An antibody Fv and its variants against an ABM domain-containing protein

Our target was an ABM domain-containing protein from Bacilli. The site lay across a set of strands and took in neighbouring helices and loops, mixing nonpolar side chains with charged ones.

The target sequence was: MSKFSLFGKFTVQEDERDSMVNLLLEAADSLQNLEECEVYLVNISESEPNAVYVYEVWKSEEAHQASLTLETTQTLIRRAKPIITGMERVKTLQTRGGKGLGQHSD

The binder, an antibody Fv, started as: VH: QVQLVQSGAEVKKPGSSVKVSCKASGYNFSVGDISWVRQAPGQGLEYLGIIYLEIDLENYNEKFKGRVTITADKSTSTAYMELSSLRSEDTAVYYCARIPSNSDDDDGGTAVWGQGTMVTVSS VL: DVVMTQSPLSLPVTLGQPASISCRSSQSLSDSDGDTDLYWFQQRPGQSPRRLIYKASNRDSGVPDRFSGSGSGTDFTLKISRVEAEDVGVYYCMQKHNGQYTFGQGTKLEIK

The predicted pose of the binder on its target:
Amino acid sequence: MSKFSLFGKFTVQEDERDSMVNLLLEAADSLQNLEECEVYLVNISESEPNAVYVYEVWKSEEAHQASLTLETTQTLIRRAKPIITGMERVKTLQTRGGKGLGQHSD
Amino acid sequence: QVQLVQSGAEVKKPGSSVKVSCKASGYNFSVGDISWVRQAPGQGLEYLGIIYLEIDLENYNEKFKGRVTITADKSTSTAYMELSSLRSEDTAVYYCARIPSNSDDDDGGTAVWGQGTMVTVSS
Amino acid sequence: DVVMTQSPLSLPVTLGQPASISCRSSQSLSDSDGDTDLYWFQQRPGQSPRRLIYKASNRDSGVPDRFSGSGSGTDFTLKISRVEAEDVGVYYCMQKHNGQYTFGQGTKLEIK
């Protein structure tokens, strides 16, 4: 069954990239017990000092949308809004499989 | 196909407000963004602001800060731009637009402008 | 505070001849947020703008191959290899930077 993958980009105010990384890592920590989120990676690039990229894999798009209503997610969004200057979905993907995806233990 | 359809022309008096609607179709409105741009007669394009619908974040051109409010109703796939304390120099065509920064091949990355809404401010 | 400056502002061209429009940014478009978010729009008389080029050099779907974009850093160019009658209109460059859109003043292309 295909999974929903999202490669997203945030741009932030000058000198706020580390702050944004820390907020997104808190988001990743809050998702550790959520089975619907299988991958949540926070990434930066040396050539893009005001950008942070997030790679996510969810069991479904509906699961991702539902996560946006979680109180923990809303709190982190509220804390991040003052430093975000823009956002973009770089690509949305149907993930057909691969190494590193979570599987349920029997 | 992606479409943006705007409300009709308006005539307003100085000091009043105008609210222009922009109904979207053909893509997932709730995770997109909508920009607003205006063009005074015989003049160039001027950015007003943007709404990022996934996180309900608005970003405004500082020139219009305090006079422009951008909102959206996800249940009707409609964005709104309200400009208050109107002056004669606010007479313009107001556009909503979706201007993706990446490829627009398979994923709804198509750049689309509304048809424009003429707002005339006169006494 | 990005300023986009277009040259020329008025461009009369003979049908079938090439045209070239410059756009200069007051800040480098590739340094702080990691890509060249430079766009070109065409606005035909009485119509809404239409995107021609995204990310400096990529043509949108349905844009004729006589249009090409190039440039990097602060200097960008839109070229039309052979101007046709339907190319009459105003051309705008735009930068997307830190969530702000900044347009150039526009270049009016007309057939002489």

Numbering runs sequentially along each chain, without an antibody scheme, and binder residues are marked VH or VL. All the structures and outcomes were computed, with each design judged at its predicted interface, and nothing was measured.

At the start, the second VH loop lay against target L68, I77 and M87, the third VH loop reached target E88 and K91, and VL met target K9, N50 and T85. Each mutant was made from, and compared with, the best design up to that point, which I'll call the parent.

We began with VH N102->W, and what it produced was essentially unaltered predicted binding. The asparagine, in the third VH loop, had only grazed target E88 and V90. Tryptophan hydrogen-bonded to the glutamate and rested against the valine, as suits a large ring with a polar NH. Those contacts brought no clear advantage, and the swap was not kept.

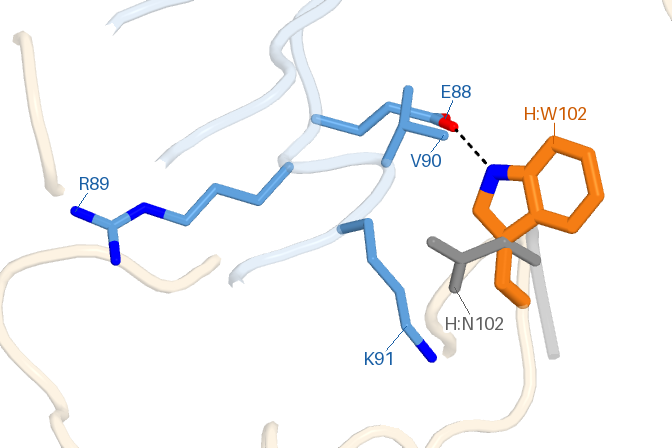
VH N102->W is shown near target E88 and V90, with the old side chain gray, the new one orange and target residues blue. Each close-up shows one of several predicted models, with close polar atoms joined by dashes; some don't hold up in repeat predictions, and the text doesn't count them.

With VH Y52->I in place, the target was predicted to be engaged worse than by the parent. This tyrosine, in the second VH loop, lay against target G86 and M87, and isoleucine touched the same residues. Glycine leaves a strand's backbone exposed, so a flat ring may have covered that surface better than a branched side chain could. The tyrosine stayed.

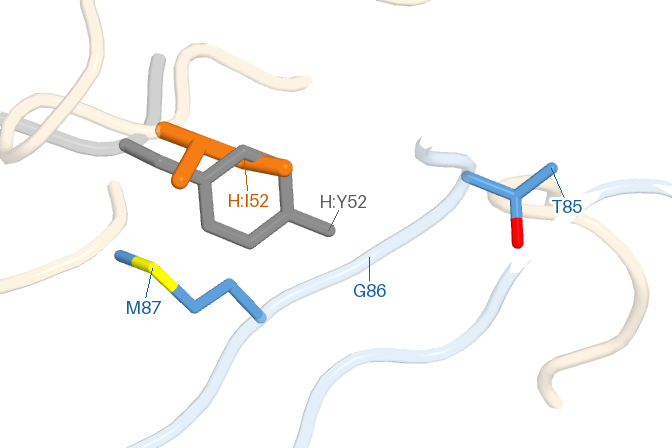
VH Y52->I is shown beside target T85, G86 and M87.

When we introduced VH N28->M/VL D33->Y, what we saw in the prediction was steady binding. Methionine, in the first VH loop, gave up a faint contact with target E61. In the first VL loop, tyrosine traded a backbone hydrogen bond to target K9 for packing against target F7 and V90. The pose also shifted: VL S32 gained hydrogen bonding to target E48, VH V31 left target R89, and VL D37 approached the like-charged target E88. Gains and costs may have cancelled, and the parent stood.

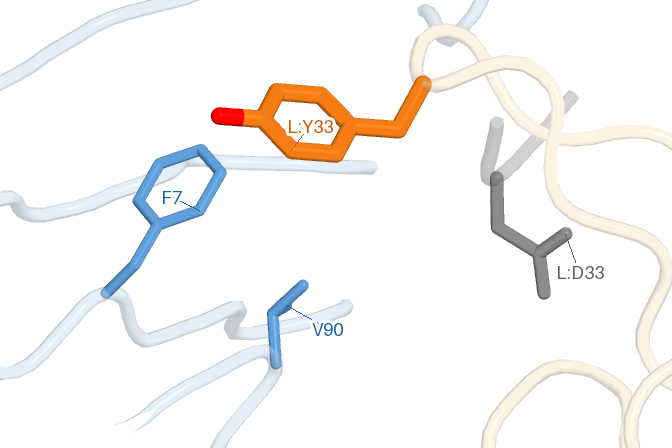
VL D33->Y is shown with target F7 and V90, with the old binder laid onto the new pose.

The computed outcome of VL S30->Y/VL S32->D was no real change in binding. Both swaps sat in the first VL loop, where tyrosine lost the serine's light touch on target S47. Aspartate hydrogen-bonded to and leaned on that same residue, replacing a backbone hydrogen bond with target N50. It also brought negative charge near target E48, which may have offset any benefit. Neither swap went forward.

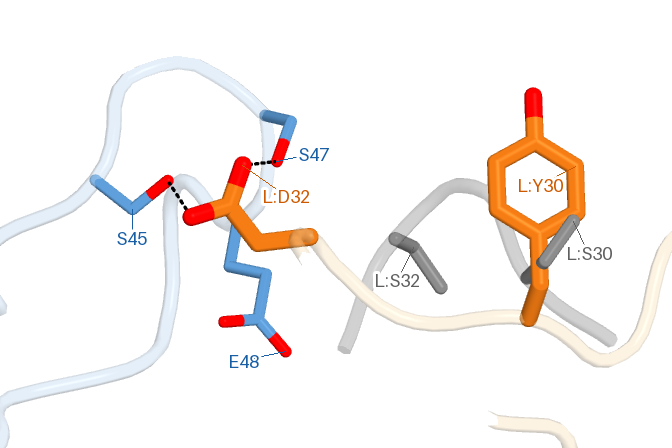
VL S30->Y/VL S32->D is shown near target S45, S47 and E48, with the old binder overlaid on the new pose.

Predicted binding by the VH N102->T/VL G99->P mutant resembled that of the parent. Threonine merely brushed target V90. In the third VL loop, glycine's backbone hydrogen bond with target T85 gave way to packing by proline, which has no backbone NH to donate. The pose moved, letting VL S32 hydrogen-bond to target S47 while placing VL D31 near the acidic target E48. We kept the parent.

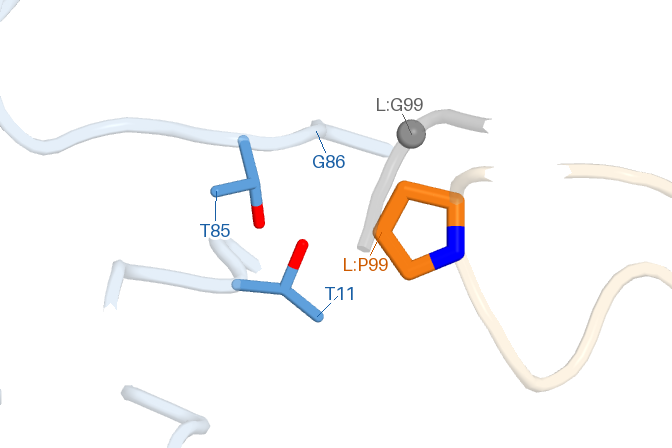
VL G99->P is shown with target T11, T85 and G86.

What VH N102->G/VL N98->S produced was much the same modelled binding. Glycine dropped the faint contacts with target E88 and V90, while serine, in the third VL loop, skimmed target T85 as asparagine had. Neither was retained. With tryptophan, threonine and glycine all tolerated, VH position 102 appeared to ask little of its side chain.

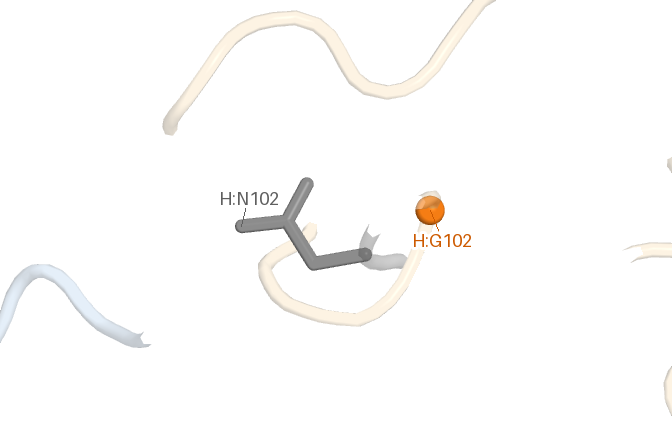
VH N102->G is shown with the old binder laid onto the new pose and no target residue close enough to draw.

With VL S32->L in place, the target was predicted to be engaged about as well as by the parent. The backbone hydrogen bond with target N50 disappeared, and leucine settled against target P49. A nonpolar contact on this target loop seemed a fair exchange for a polar one, and the serine remained.

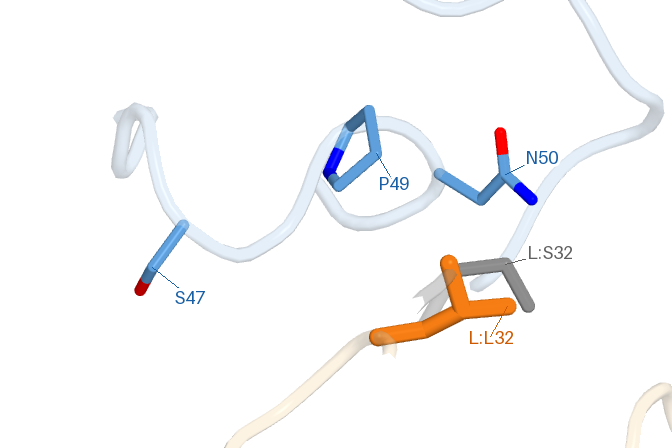
VL S32->L is shown beside target S47, P49 and N50.

When we introduced VH E54->L, we saw looser predicted binding. The glutamate, in the second VH loop, had lain against target L68 and M87 while forming a salt bridge with target R89. Leucine preserved the packing but had no charge to offer the arginine. The lost salt bridge was the likely cost, and the swap was dropped.

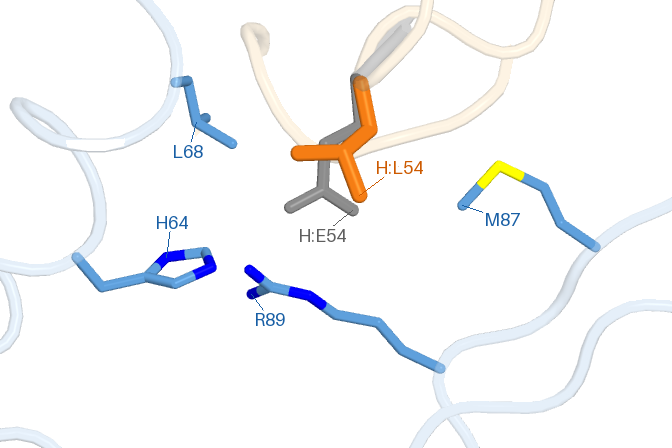
VH E54->L is shown among target H64, L68, M87 and R89.

The outcome of VH L53->I/VH D105->S was a predicted gain in binding. These positions, in the second and third VH loops, made no lasting contact with the target before or after, so the contacts did not explain it. Different branching or one less negative charge might have changed how the loops sat, but neither swap could be credited alone. This mutant became the parent.

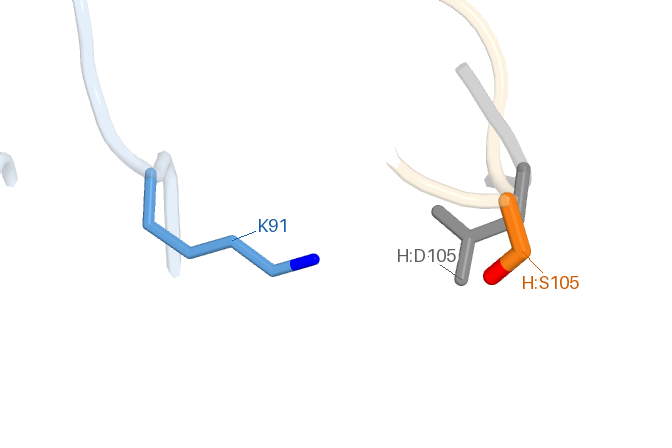
VH D105->S is shown with target K91.

Modelled binding by the VH D33->K/VL D33->G mutant surpassed that of the parent. In the first VH loop, lysine only grazed target M87, as aspartate had. The VL aspartate, which in this parent rested on target T11, gave way to a glycine that brushed target S47. These contacts offered little explanation. Reducing the binder's negative charge may have helped at a site with several glutamates, though the swaps were not tested separately. Both were carried forward.

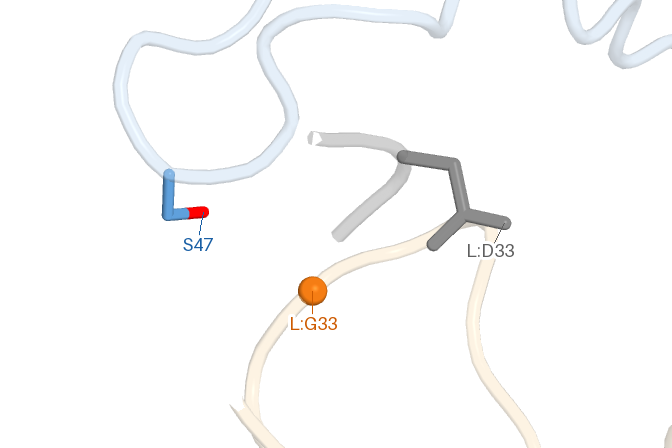
VL D33->G is shown near target S47, with the old binder overlaid on the new pose.

What VH Y52->N/VL G33->N produced was far weaker predicted binding. The VH asparagine hydrogen-bonded to the backbone of target M87 but lost the ring's packing on target G86 and M87, and the VL asparagine found no steady partner. Elsewhere, VH K33 gained a hydrogen bond to the target M87 backbone, VH E54 packed against that methionine, and VH D56 formed a salt bridge with target K81, all without making up the loss. Given the earlier isoleucine result, I suspect the missing ring, although the VL swap may have contributed. Both were discarded.

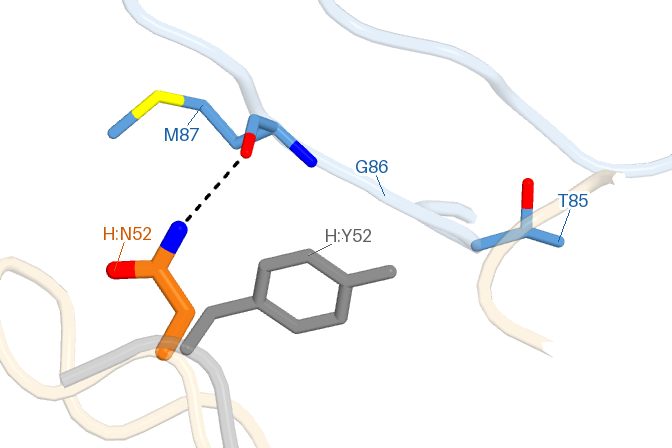
VH Y52->N is shown beside target T85, G86 and M87.

With VL D35->N/VL N98->R in place, the target was engaged in the model about as well as by the parent. VL D35 had no stable contact in this parent, and its replacement only skimmed target E48. The long arginine exchanged a faint touch on target T85 for a salt bridge with target E14. Salt bridges at an interface's rim often add little because water competes for the charges, which may have applied here. The parent was unchanged.

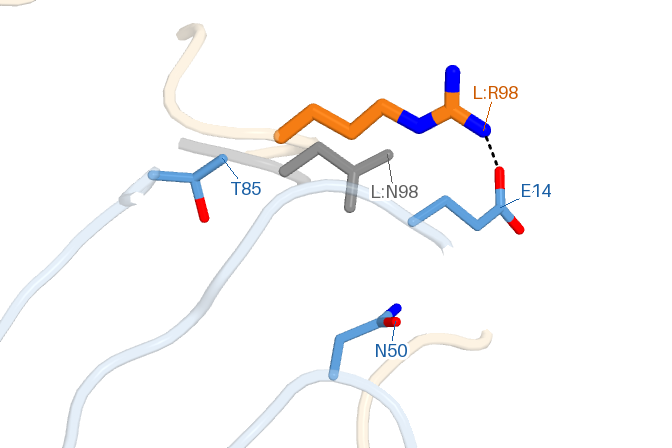
VL N98->R is shown with target E14, N50 and T85.

When we introduced VH P100->V, what we saw was tighter computed binding. Neither residue, in the third VH loop, held a contact with the target, so the effect was probably indirect. VH K33 gained a hydrogen bond to the backbone of target M87, and VL D35 formed a salt bridge with target K9, though it also neared the like-charged target E88. Removing proline's backbone constraint may have let the surrounding loops settle better. This mutant became the parent.

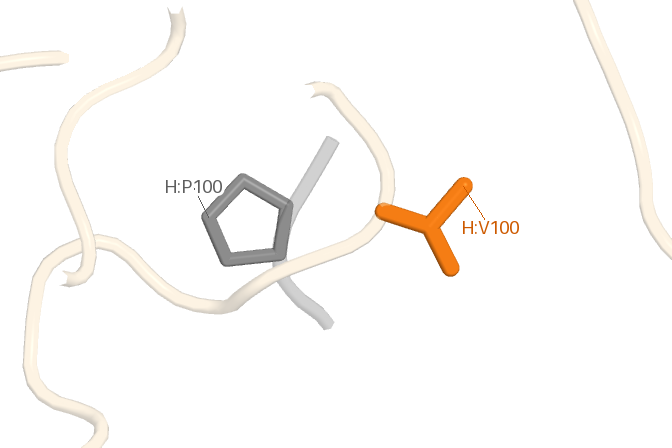
VH P100->V is shown with no target residue near enough to draw.

The predicted outcome of VH E54->L, now made in this parent, was a loss of binding. Once again leucine kept the packing against target L68 and M87 and gave up the salt bridge with target R89. Seeing this in both backgrounds strengthened the inference that the charge mattered, and glutamate stayed.

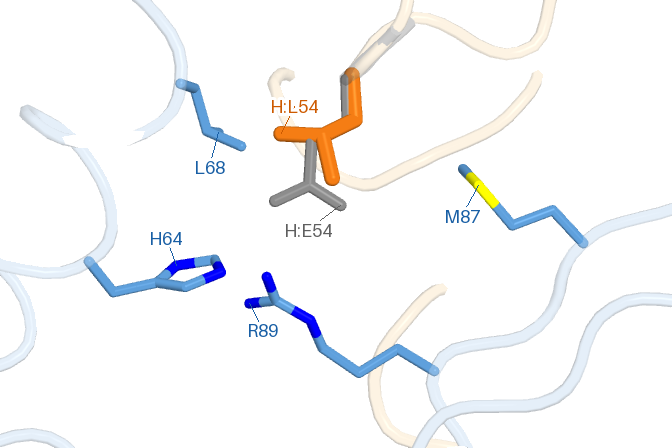
VH E54->L is shown with target H64, L68, M87 and R89.

Computed binding by the VH D56->P mutant trailed that of the parent. Proline maintained this position's backbone hydrogen bond to target K81, but its neighbour VH I55 lost its own bond to that lysine. The rigid ring probably bent the second VH loop away from the shape that best received the lysine. The swap was set aside.

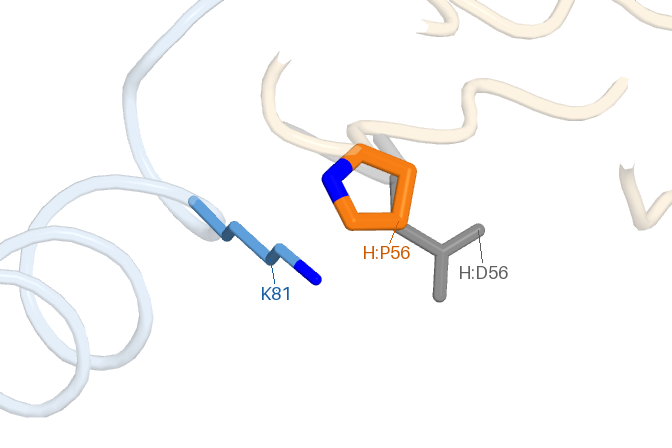
VH D56->P is shown beside target K81.

What VH L57->G/VL K96->R produced was much weaker modelled binding. The leucine, in the second VH loop, had nestled against target K81 and I84, whereas glycine scarcely reached the lysine. In the third VL loop, arginine preserved the hydrogen bonds to target T11 and the backbone of target T85. Further away, VH D106 lost a hydrogen bond to target T92. The missing leucine packing was a plausible cause, but the bulkier arginine could not be ruled out. Neither swap was kept.

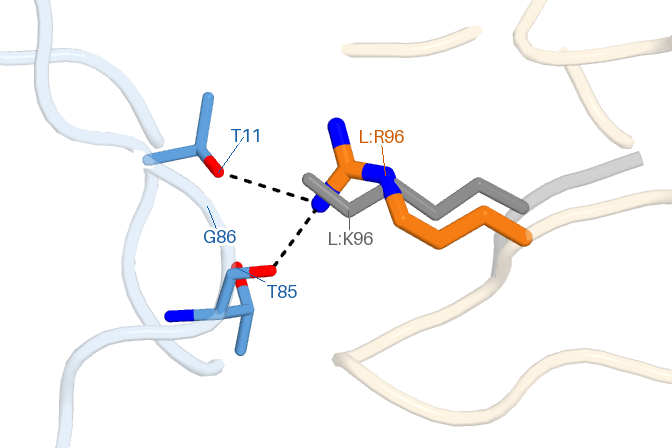
VL K96->R is shown with target T11, T85 and G86.

With VH V31->I/VH D106->G in place, the target was predicted to be engaged about as well as by the parent. Isoleucine, in the first VH loop, lay against target R89 just as valine had. In the third VH loop, aspartate had packed against target K91 and T92 and hydrogen-bonded to the threonine, while glycine made a backbone-to-backbone hydrogen bond with target R89. That bond may have compensated, and the parent stayed.

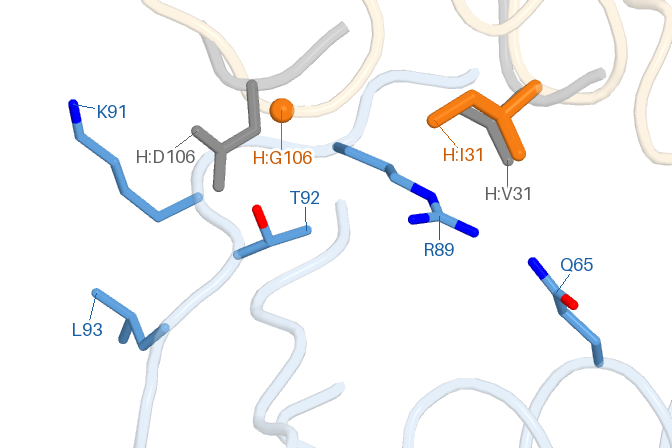
VH V31->I/VH D106->G is shown near target R89, K91 and T92, with the old binder laid onto the new pose.

The best design of the series therefore carried VH D33->K/VH L53->I/VH P100->V/VH D105->S/VL D33->G. Its predicted binding was far better than the start's, and its interface was modelled with confidence.

Its sequence was: VH: QVQLVQSGAEVKKPGSSVKVSCKASGYNFSVGKISWVRQAPGQGLEYLGIIYIEIDLENYNEKFKGRVTITADKSTSTAYMELSSLRSEDTAVYYCARIVSNSDSDDGGTAVWGQGTMVTVSS VL: DVVMTQSPLSLPVTLGQPASISCRSSQSLSDSGGDTDLYWFQQRPGQSPRRLIYKASNRDSGVPDRFSGSGSGTDFTLKISRVEAEDVGVYYCMQKHNGQYTFGQGTKLEIK

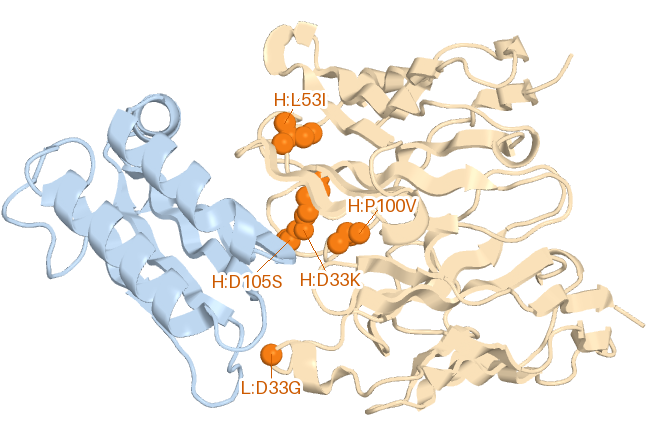
The whole final complex is shown with the target pale blue, the binder pale orange and the side chains that differ from the start as orange spheres.

So what did this target want from a binder? The predictions favored an interface carried by the second VH loop. That meant an aromatic ring at VH 52 over target G86 and M87, an acid at VH 54 for target R89, and probably a sizeable nonpolar side chain at VH 57 against target K81 and I84. Between them, VH I55 lay against target I77 and M87, and the backbone at VH 55 and 56 held target K81. Around this core, VH K33 bonded to the target M87 backbone, VL D35 paired with target K9, and VL K96 bonded to target T11 and T85, though none was shown to be essential.

The predictions also favored valine over proline at VH 100 and, within paired swaps, fewer aspartates in the surrounding loops. They were largely indifferent to the swaps tried at VH 31, 102 and 106 and at VL 32 and 98, even when new contacts appeared. What they argued against was disturbing the core by removing the ring at VH 52, neutralizing VH 54, putting proline at VH 56 or, most likely, trimming VH 57 to glycine.